# A nanobody against the chaperone NapD

The target is NapD from Hyphomicrobium, a member of a family of small chaperones that assist the maturation of periplasmic nitrate reductase. The site lies mostly on β-strands, where hydrophobic side chains sit among polar and acidic ones. The binder is a nanobody of 115 residues.

Target sequence: MRDSDRGAVVHISSAVIRCLPAAVETVRGCIEALGMAEVVHVEGNKLIVIIEGPSSGTVGDCLTQISAYEGVVSAAMVYEQVEPAESAGEEA

Starting nanobody: QVQLQESGGGLVQAGGSLRLSCAASGSTSIILATTWYRQAPGKQREWVATMFSSGRTRYASSVEGRFTLSRDNAKNTVYLQMNSLKPEDTAVYYCNLFEVYGGYWGQGTQVTVSS

Both chains are numbered sequentially as shown, without an antibody numbering scheme. All structures here are computed, so every effect on binding is a prediction and not a measurement.

In the starting model, the nanobody's CDR1 lies against target S14, V40, H41 and I50. CDR2 reaches target E38, I50 and E52, while CDR3 covers I12 to S14, I50, V78, Y79 and Q81. Framework residues meet target E83 and E86. Each trial makes replacements in the nanobody and is compared with the incumbent, the best design up to that point.

## The three loops on the strands

The first trial, I30V/S53R, is a far poorer predicted binder than the starting design. Binder I30 in CDR1 originally rests against target H41, and S53 in CDR2 only grazes target E38 and V40. The variant cannot be placed reliably on the target, so its contacts are unknown. Valine may fall short of H41, or arginine may be too bulky for the space that serine occupies.

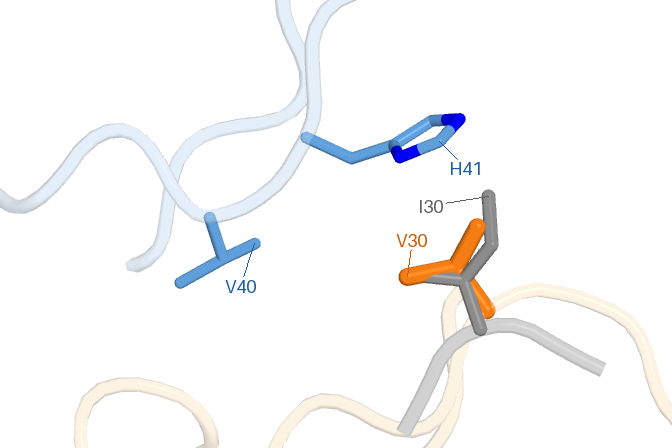
I30V is shown near target V40 and H41, with the old side chain gray, the new one orange and target residues blue, as in all the close-ups. Only one of the repeated predictions is pictured each time, with dashes for its possible hydrogen bonds; some don't hold up in repeat predictions, and the text doesn't count them.

With Y101F/G103Q, both in CDR3, predicted affinity falls sharply. In the incumbent, Y101 leans on target V78 and the backbone of G103 hydrogen-bonds to target Y79. The variant has no dependable binding geometry. Phenylalanine removes only a hydroxyl, whereas glutamine adds a side chain and restricts the backbone, but the two effects are not separated.

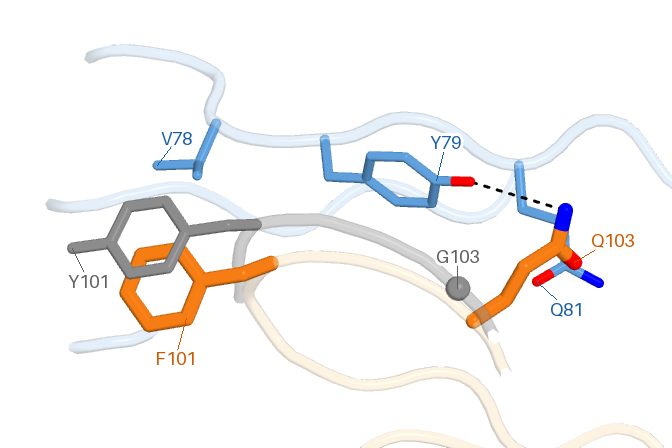
Y101F/G103Q is shown with target V78, Y79 and Q81.

R58Y, in CDR2, ranks far worse. Binder R58 lies against target E52 and forms a salt bridge with it, and without the arginine the model finds no convincing arrangement. Tyrosine can donate a hydrogen bond but has no positive charge to offer the carboxylate, which plausibly accounts for the loss.

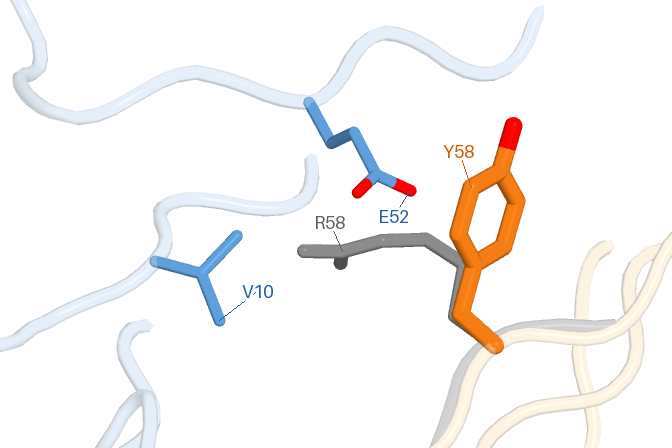
R58Y, laid onto the earlier design's pose, is shown with target V10 and E52.

The CDR3 pair F98M/G103R makes the modelled interaction much weaker. Binder F98 sits in the middle of the site, touching target I12, S13, S14, I50, Y79 and Q81. Methionine trades its flat ring for a flexible chain, while arginine replaces the glycine that bonds to Y79. The resulting complex is too uncertain to show which matters more.

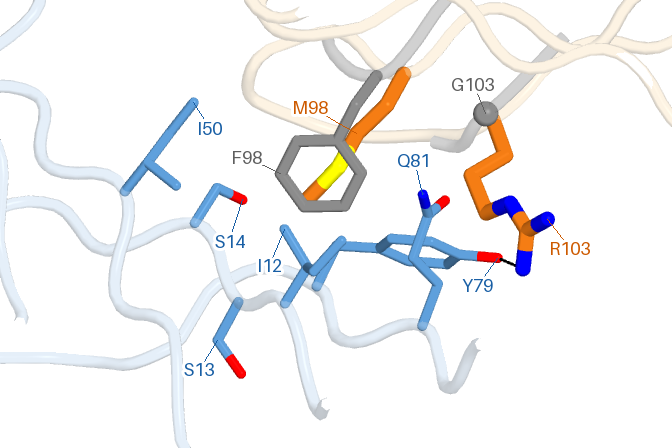
F98M/G103R is shown among target I12, S13, S14, I50, Y79 and Q81.

S54D/V100R scores far below the incumbent. S54 in CDR2 hydrogen-bonds to target E38, and V100 in CDR3 makes a backbone hydrogen bond to target S14. No trustworthy placement emerges for the variant. Aspartate would put a negative charge beside E38, a likely source of repulsion, and arginine may be hard to accommodate where CDR3 runs close to the strand.

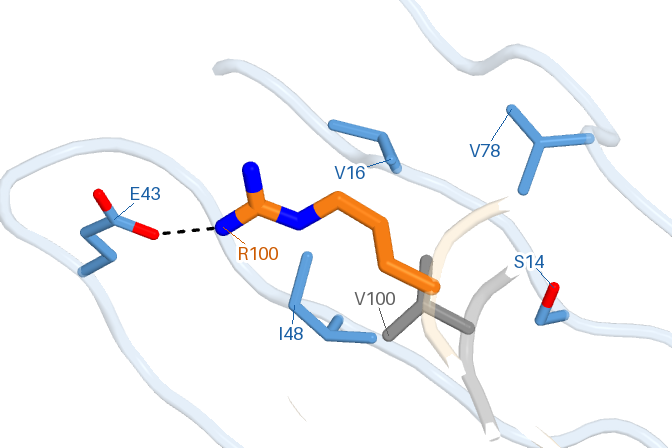
V100R is shown with target S14, V16, E43, I48 and V78.

For S54N/G102T, predicted affinity falls, though less steeply. Asparagine could in principle inherit the serine's bond to target E38, but it is longer and has a different geometry. Threonine adds a branched side chain in CDR3 where G102 just brushes target Y79. The binding mode becomes uncertain, and either replacement could be responsible.

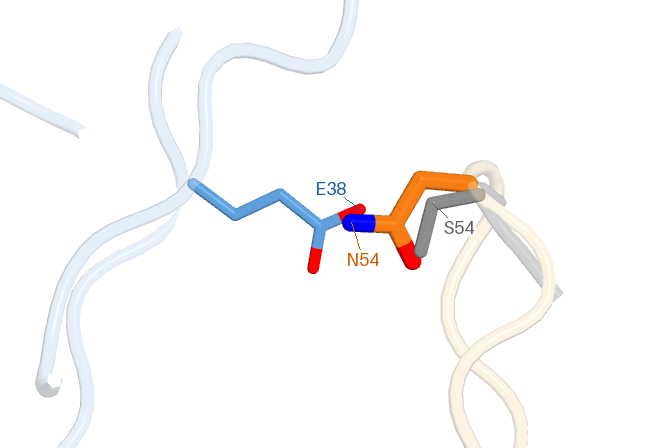
S54N, laid onto the earlier design's pose, is shown beside target E38.

R58W is a much poorer predicted binder. Tryptophan offers a broad surface in place of the CDR2 arginine but cannot form its salt bridge to target E52, and the model again fails to settle on a complex. Together with the tyrosine result, this suggests that aromatic bulk does not substitute for charge here.

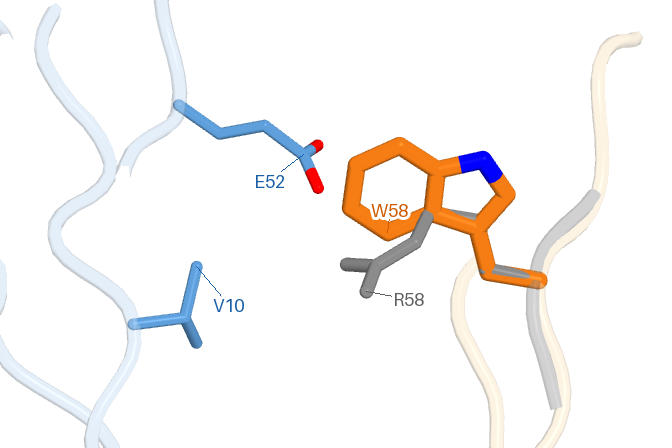
R58W, laid onto the earlier design's pose, is shown with target V10 and E52.

Y101M ranks worse. The CDR3 tyrosine's contact with target V78 gives way to an interface that cannot be modelled with confidence. Methionine is hydrophobic enough for a valine partner, so the tyrosine's shape or hydroxyl may matter as well.

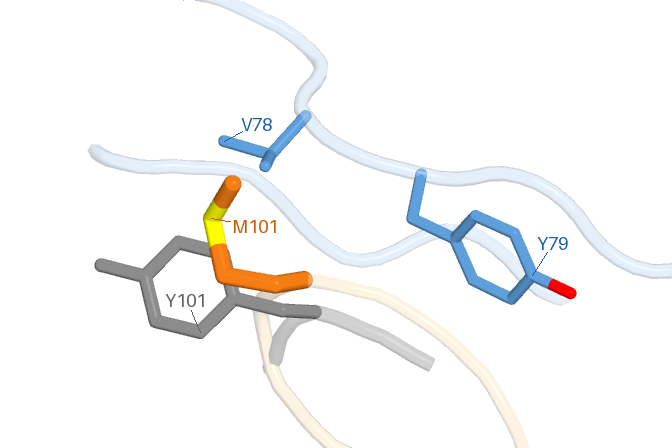
Y101M is shown near target V78 and Y79.

## CDR2 and its neighbours around target I50

F52L ranks better and becomes the incumbent. Binder F52 in CDR2 lies against target I50 and E52. Leucine keeps the contact with E52 and gives up I50, while the adjacent binder S53 now rests more fully against target V40. A small resettling of the loop may explain the gain, since leucine adds no contact of its own.

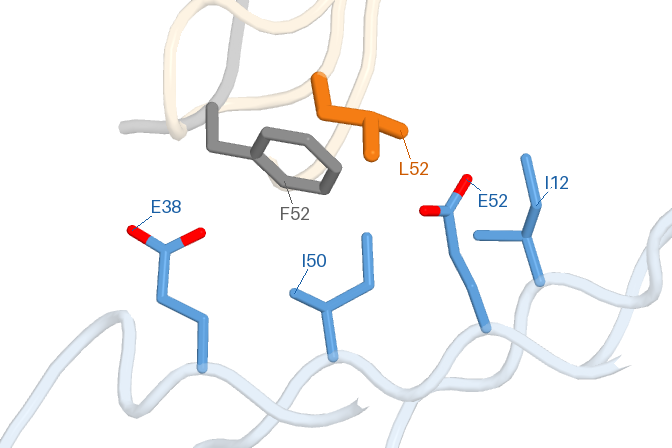
F52L is shown with target I12, E38, I50 and E52.

On this new background, L52P/V100T weakens the modelled interaction greatly. Neither the leucine's contact with target E52 nor the valine's backbone bond to target S14 can be traced, because the variant's position is unresolved. Proline removes a backbone NH and may distort CDR2. Threonine resembles valine in shape but makes that part of CDR3 more polar.

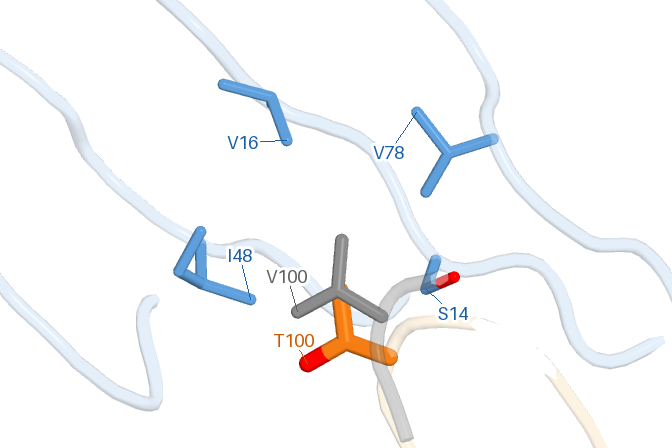
V100T is shown with target S14, V16, I48 and V78.

Predicted affinity drops steeply with I30E/L32S, and the starting design's CDR1 is kept. Binder I30 touches target H41, and L32 covers target S14, V40 and I50. No reliable complex is found with glutamate and serine in their places. The pair probably strips nonpolar cover from this patch, and it also brings a negative charge to an already acidic site.

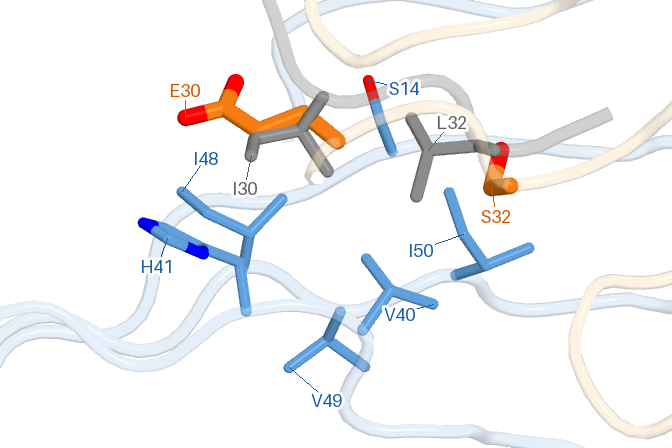
I30E/L32S is shown with target S14, V40, H41, I48, V49 and I50.

L52I/Y101N scores below the incumbent. Isoleucine in CDR2 keeps the contact with target E52 and adds I50. In CDR3, asparagine only skims target V78 and Y79, where tyrosine sits firmly against V78. That thinner contact is the likelier cause, in keeping with Y101M, although the isoleucine is not tested alone.

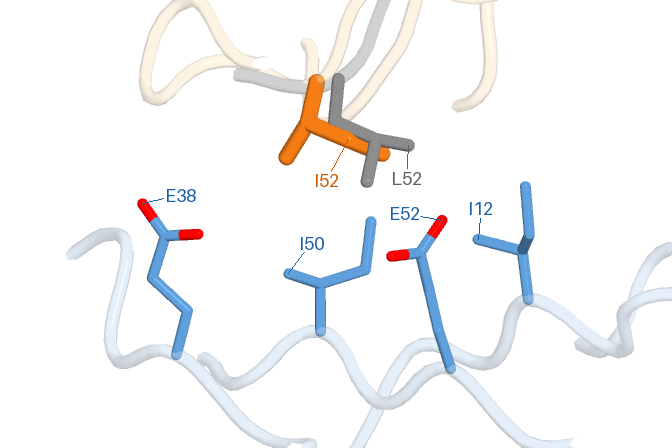
L52I is shown with target I12, E38, I50 and E52.

With I30M/S53G the modelled interaction gets stronger, and both replacements join L52 in the incumbent. Methionine in CDR1 retains target H41 and also reaches I48, as suits a longer, flexible nonpolar chain. Glycine in CDR2 keeps only a faint contact with target V40, but may give the loop room to adjust. Elsewhere, binder V100 gains target V78, and framework W47 and W105 meet target E86 and E83, respectively. The benefit belongs to the pair and may be spread across the interface.

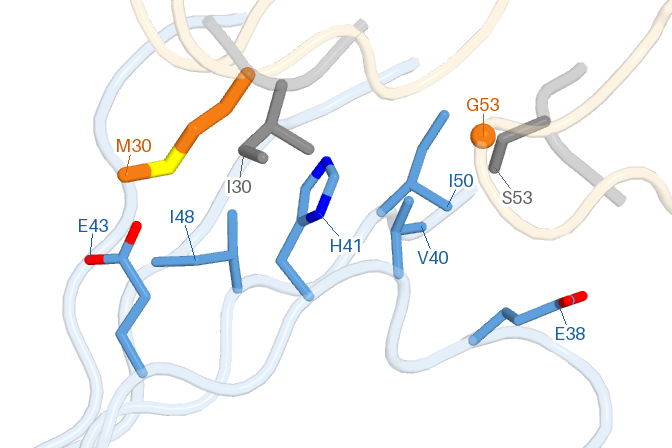
I30M/S53G is shown with target E38, V40, H41, E43, I48 and I50.

## The centre of the site and its acidic edge

F98M, now by itself, is a poorer predicted binder. Methionine in CDR3 still touches target I12, S13, S14, Y79 and Q81, but misses I50. The nanobody shifts on the target, with binder L32 losing target S14 and framework Y37 losing target P84. The rigid phenyl ring therefore appears to span the central patch and help seat the surrounding residues.

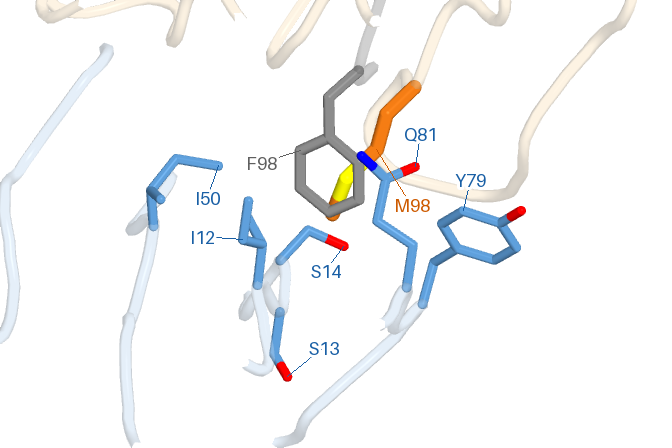
F98M is shown among target I12, S13, S14, I50, Y79 and Q81.

M30I/R58Y ranks far worse. It withdraws the CDR1 methionine from target H41 and I48 and removes the CDR2 salt bridge to target E52, leaving no credible docked structure. Isoleucine is compatible with a modelled complex in earlier designs, so suspicion falls mainly on R58Y.

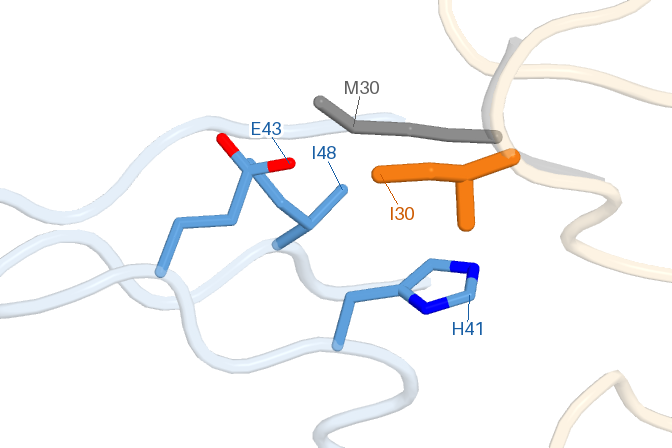
M30I, laid onto the earlier design's pose, is shown with target H41, E43 and I48.

G53S/R58Y, both in CDR2, also brings a large fall in predicted affinity. Serine returns where glycine lightly touches target V40, the bridge to target E52 is again given up, and the placement is again uncertain. Earlier incumbents tolerate that serine, whereas every variant lacking R58 ranks far worse.

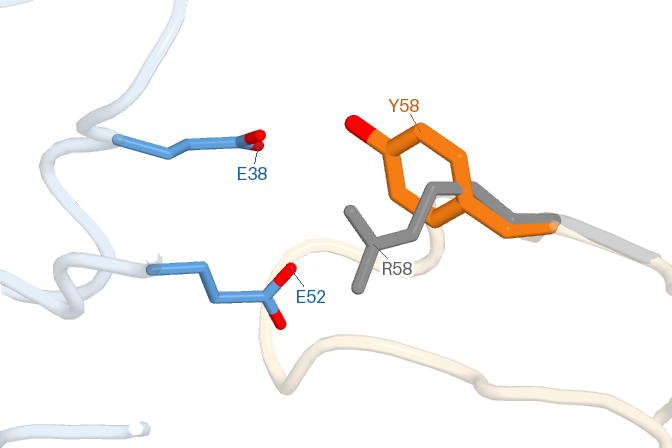
R58Y, laid onto the earlier design's pose, is shown with target E38 and E52.

L52F/V100L leaves predicted affinity about level, and the incumbent stays. Binder L52 at this stage touches target E38 and I50, and phenylalanine does the same. In CDR3, leucine preserves both the valine's backbone bond to target S14 and its contact with V78. Framework S61 regains hydrogen bonds to target E86, with no evident net benefit. Both positions seem to allow some latitude in size, though opposing effects could cancel.

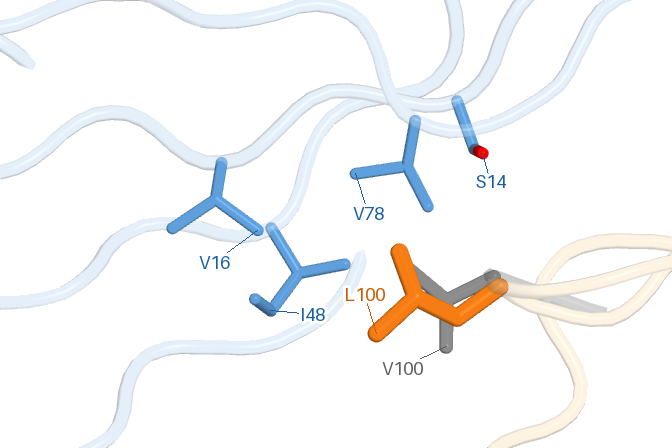
V100L is shown with target S14, V16, I48 and V78.

L52Y/R56K, both in CDR2, scores above the incumbent and replaces it. Tyrosine keeps target I50, exchanges the contact with E38 for one with target E52, and hydrogen-bonds to that glutamate. Lysine maintains the arginine's salt bridge to target E38. Binder S61 bonds to target E86 here too, as it does in the preceding, level trial. The tyrosine hydroxyl is thus an attractive explanation, but a contribution from lysine cannot be excluded.

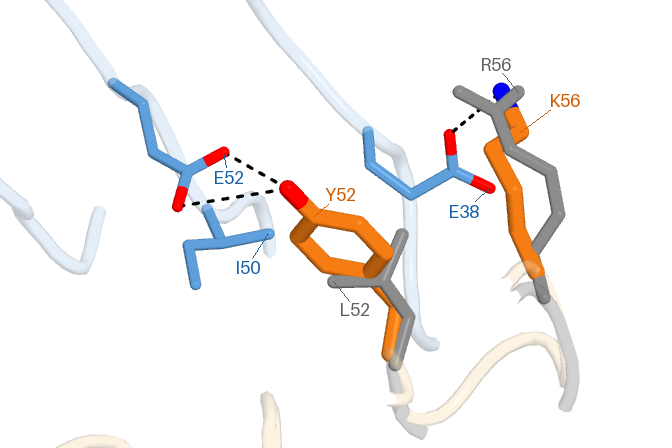
L52Y/R56K is shown with target E38, I50 and E52.

## The whole interface

The best design carries I30M/F52Y/S53G/R56K relative to the start. It is a far better predicted binder than the starting nanobody, and its interface is modelled with moderate confidence.

Final nanobody: QVQLQESGGGLVQAGGSLRLSCAASGSTSMILATTWYRQAPGKQREWVATMYGSGKTRYASSVEGRFTLSRDNAKNTVYLQMNSLKPEDTAVYYCNLFEVYGGYWGQGTQVTVSS

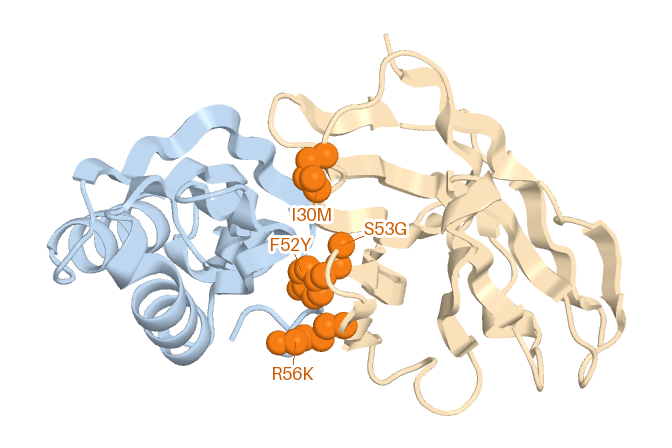
The final complex is shown with the target pale blue, the binder pale orange and the side chains that differ from the start as orange spheres.

The predictions favor a nonpolar centre bordered by partners for the target's glutamates. At the centre, binder F98 spans the surface from target I12 and S14 to I50 and Y79, and its ring does better than methionine. Binder L32 covers target V40, I48 and I50, M30 meets H41, and Y101 meets V78. Position 100 bonds to target S14 through its backbone and appears to accept valine or leucine.

At the acidic edge, the models favor binder R58 opposite target E52 and a positive residue at 56, with S54 beside it, opposite target E38. Binder position 52 accommodates several hydrophobic shapes, and the best design uses tyrosine, which combines nonpolar contact with a hydrogen bond. The framework adds support, with Y37, R45 and W105 at target E83, and W47 and S61 at target E86.

The clearest things to avoid are an aromatic residue at binder 58 and methionine at 98 or 101. On weaker evidence, drawn from paired replacements, the predictions also discourage acidic residues at 30 and 54, proline at 52, polar side chains at 32 and 100, and added bulk at 53, 102 and 103.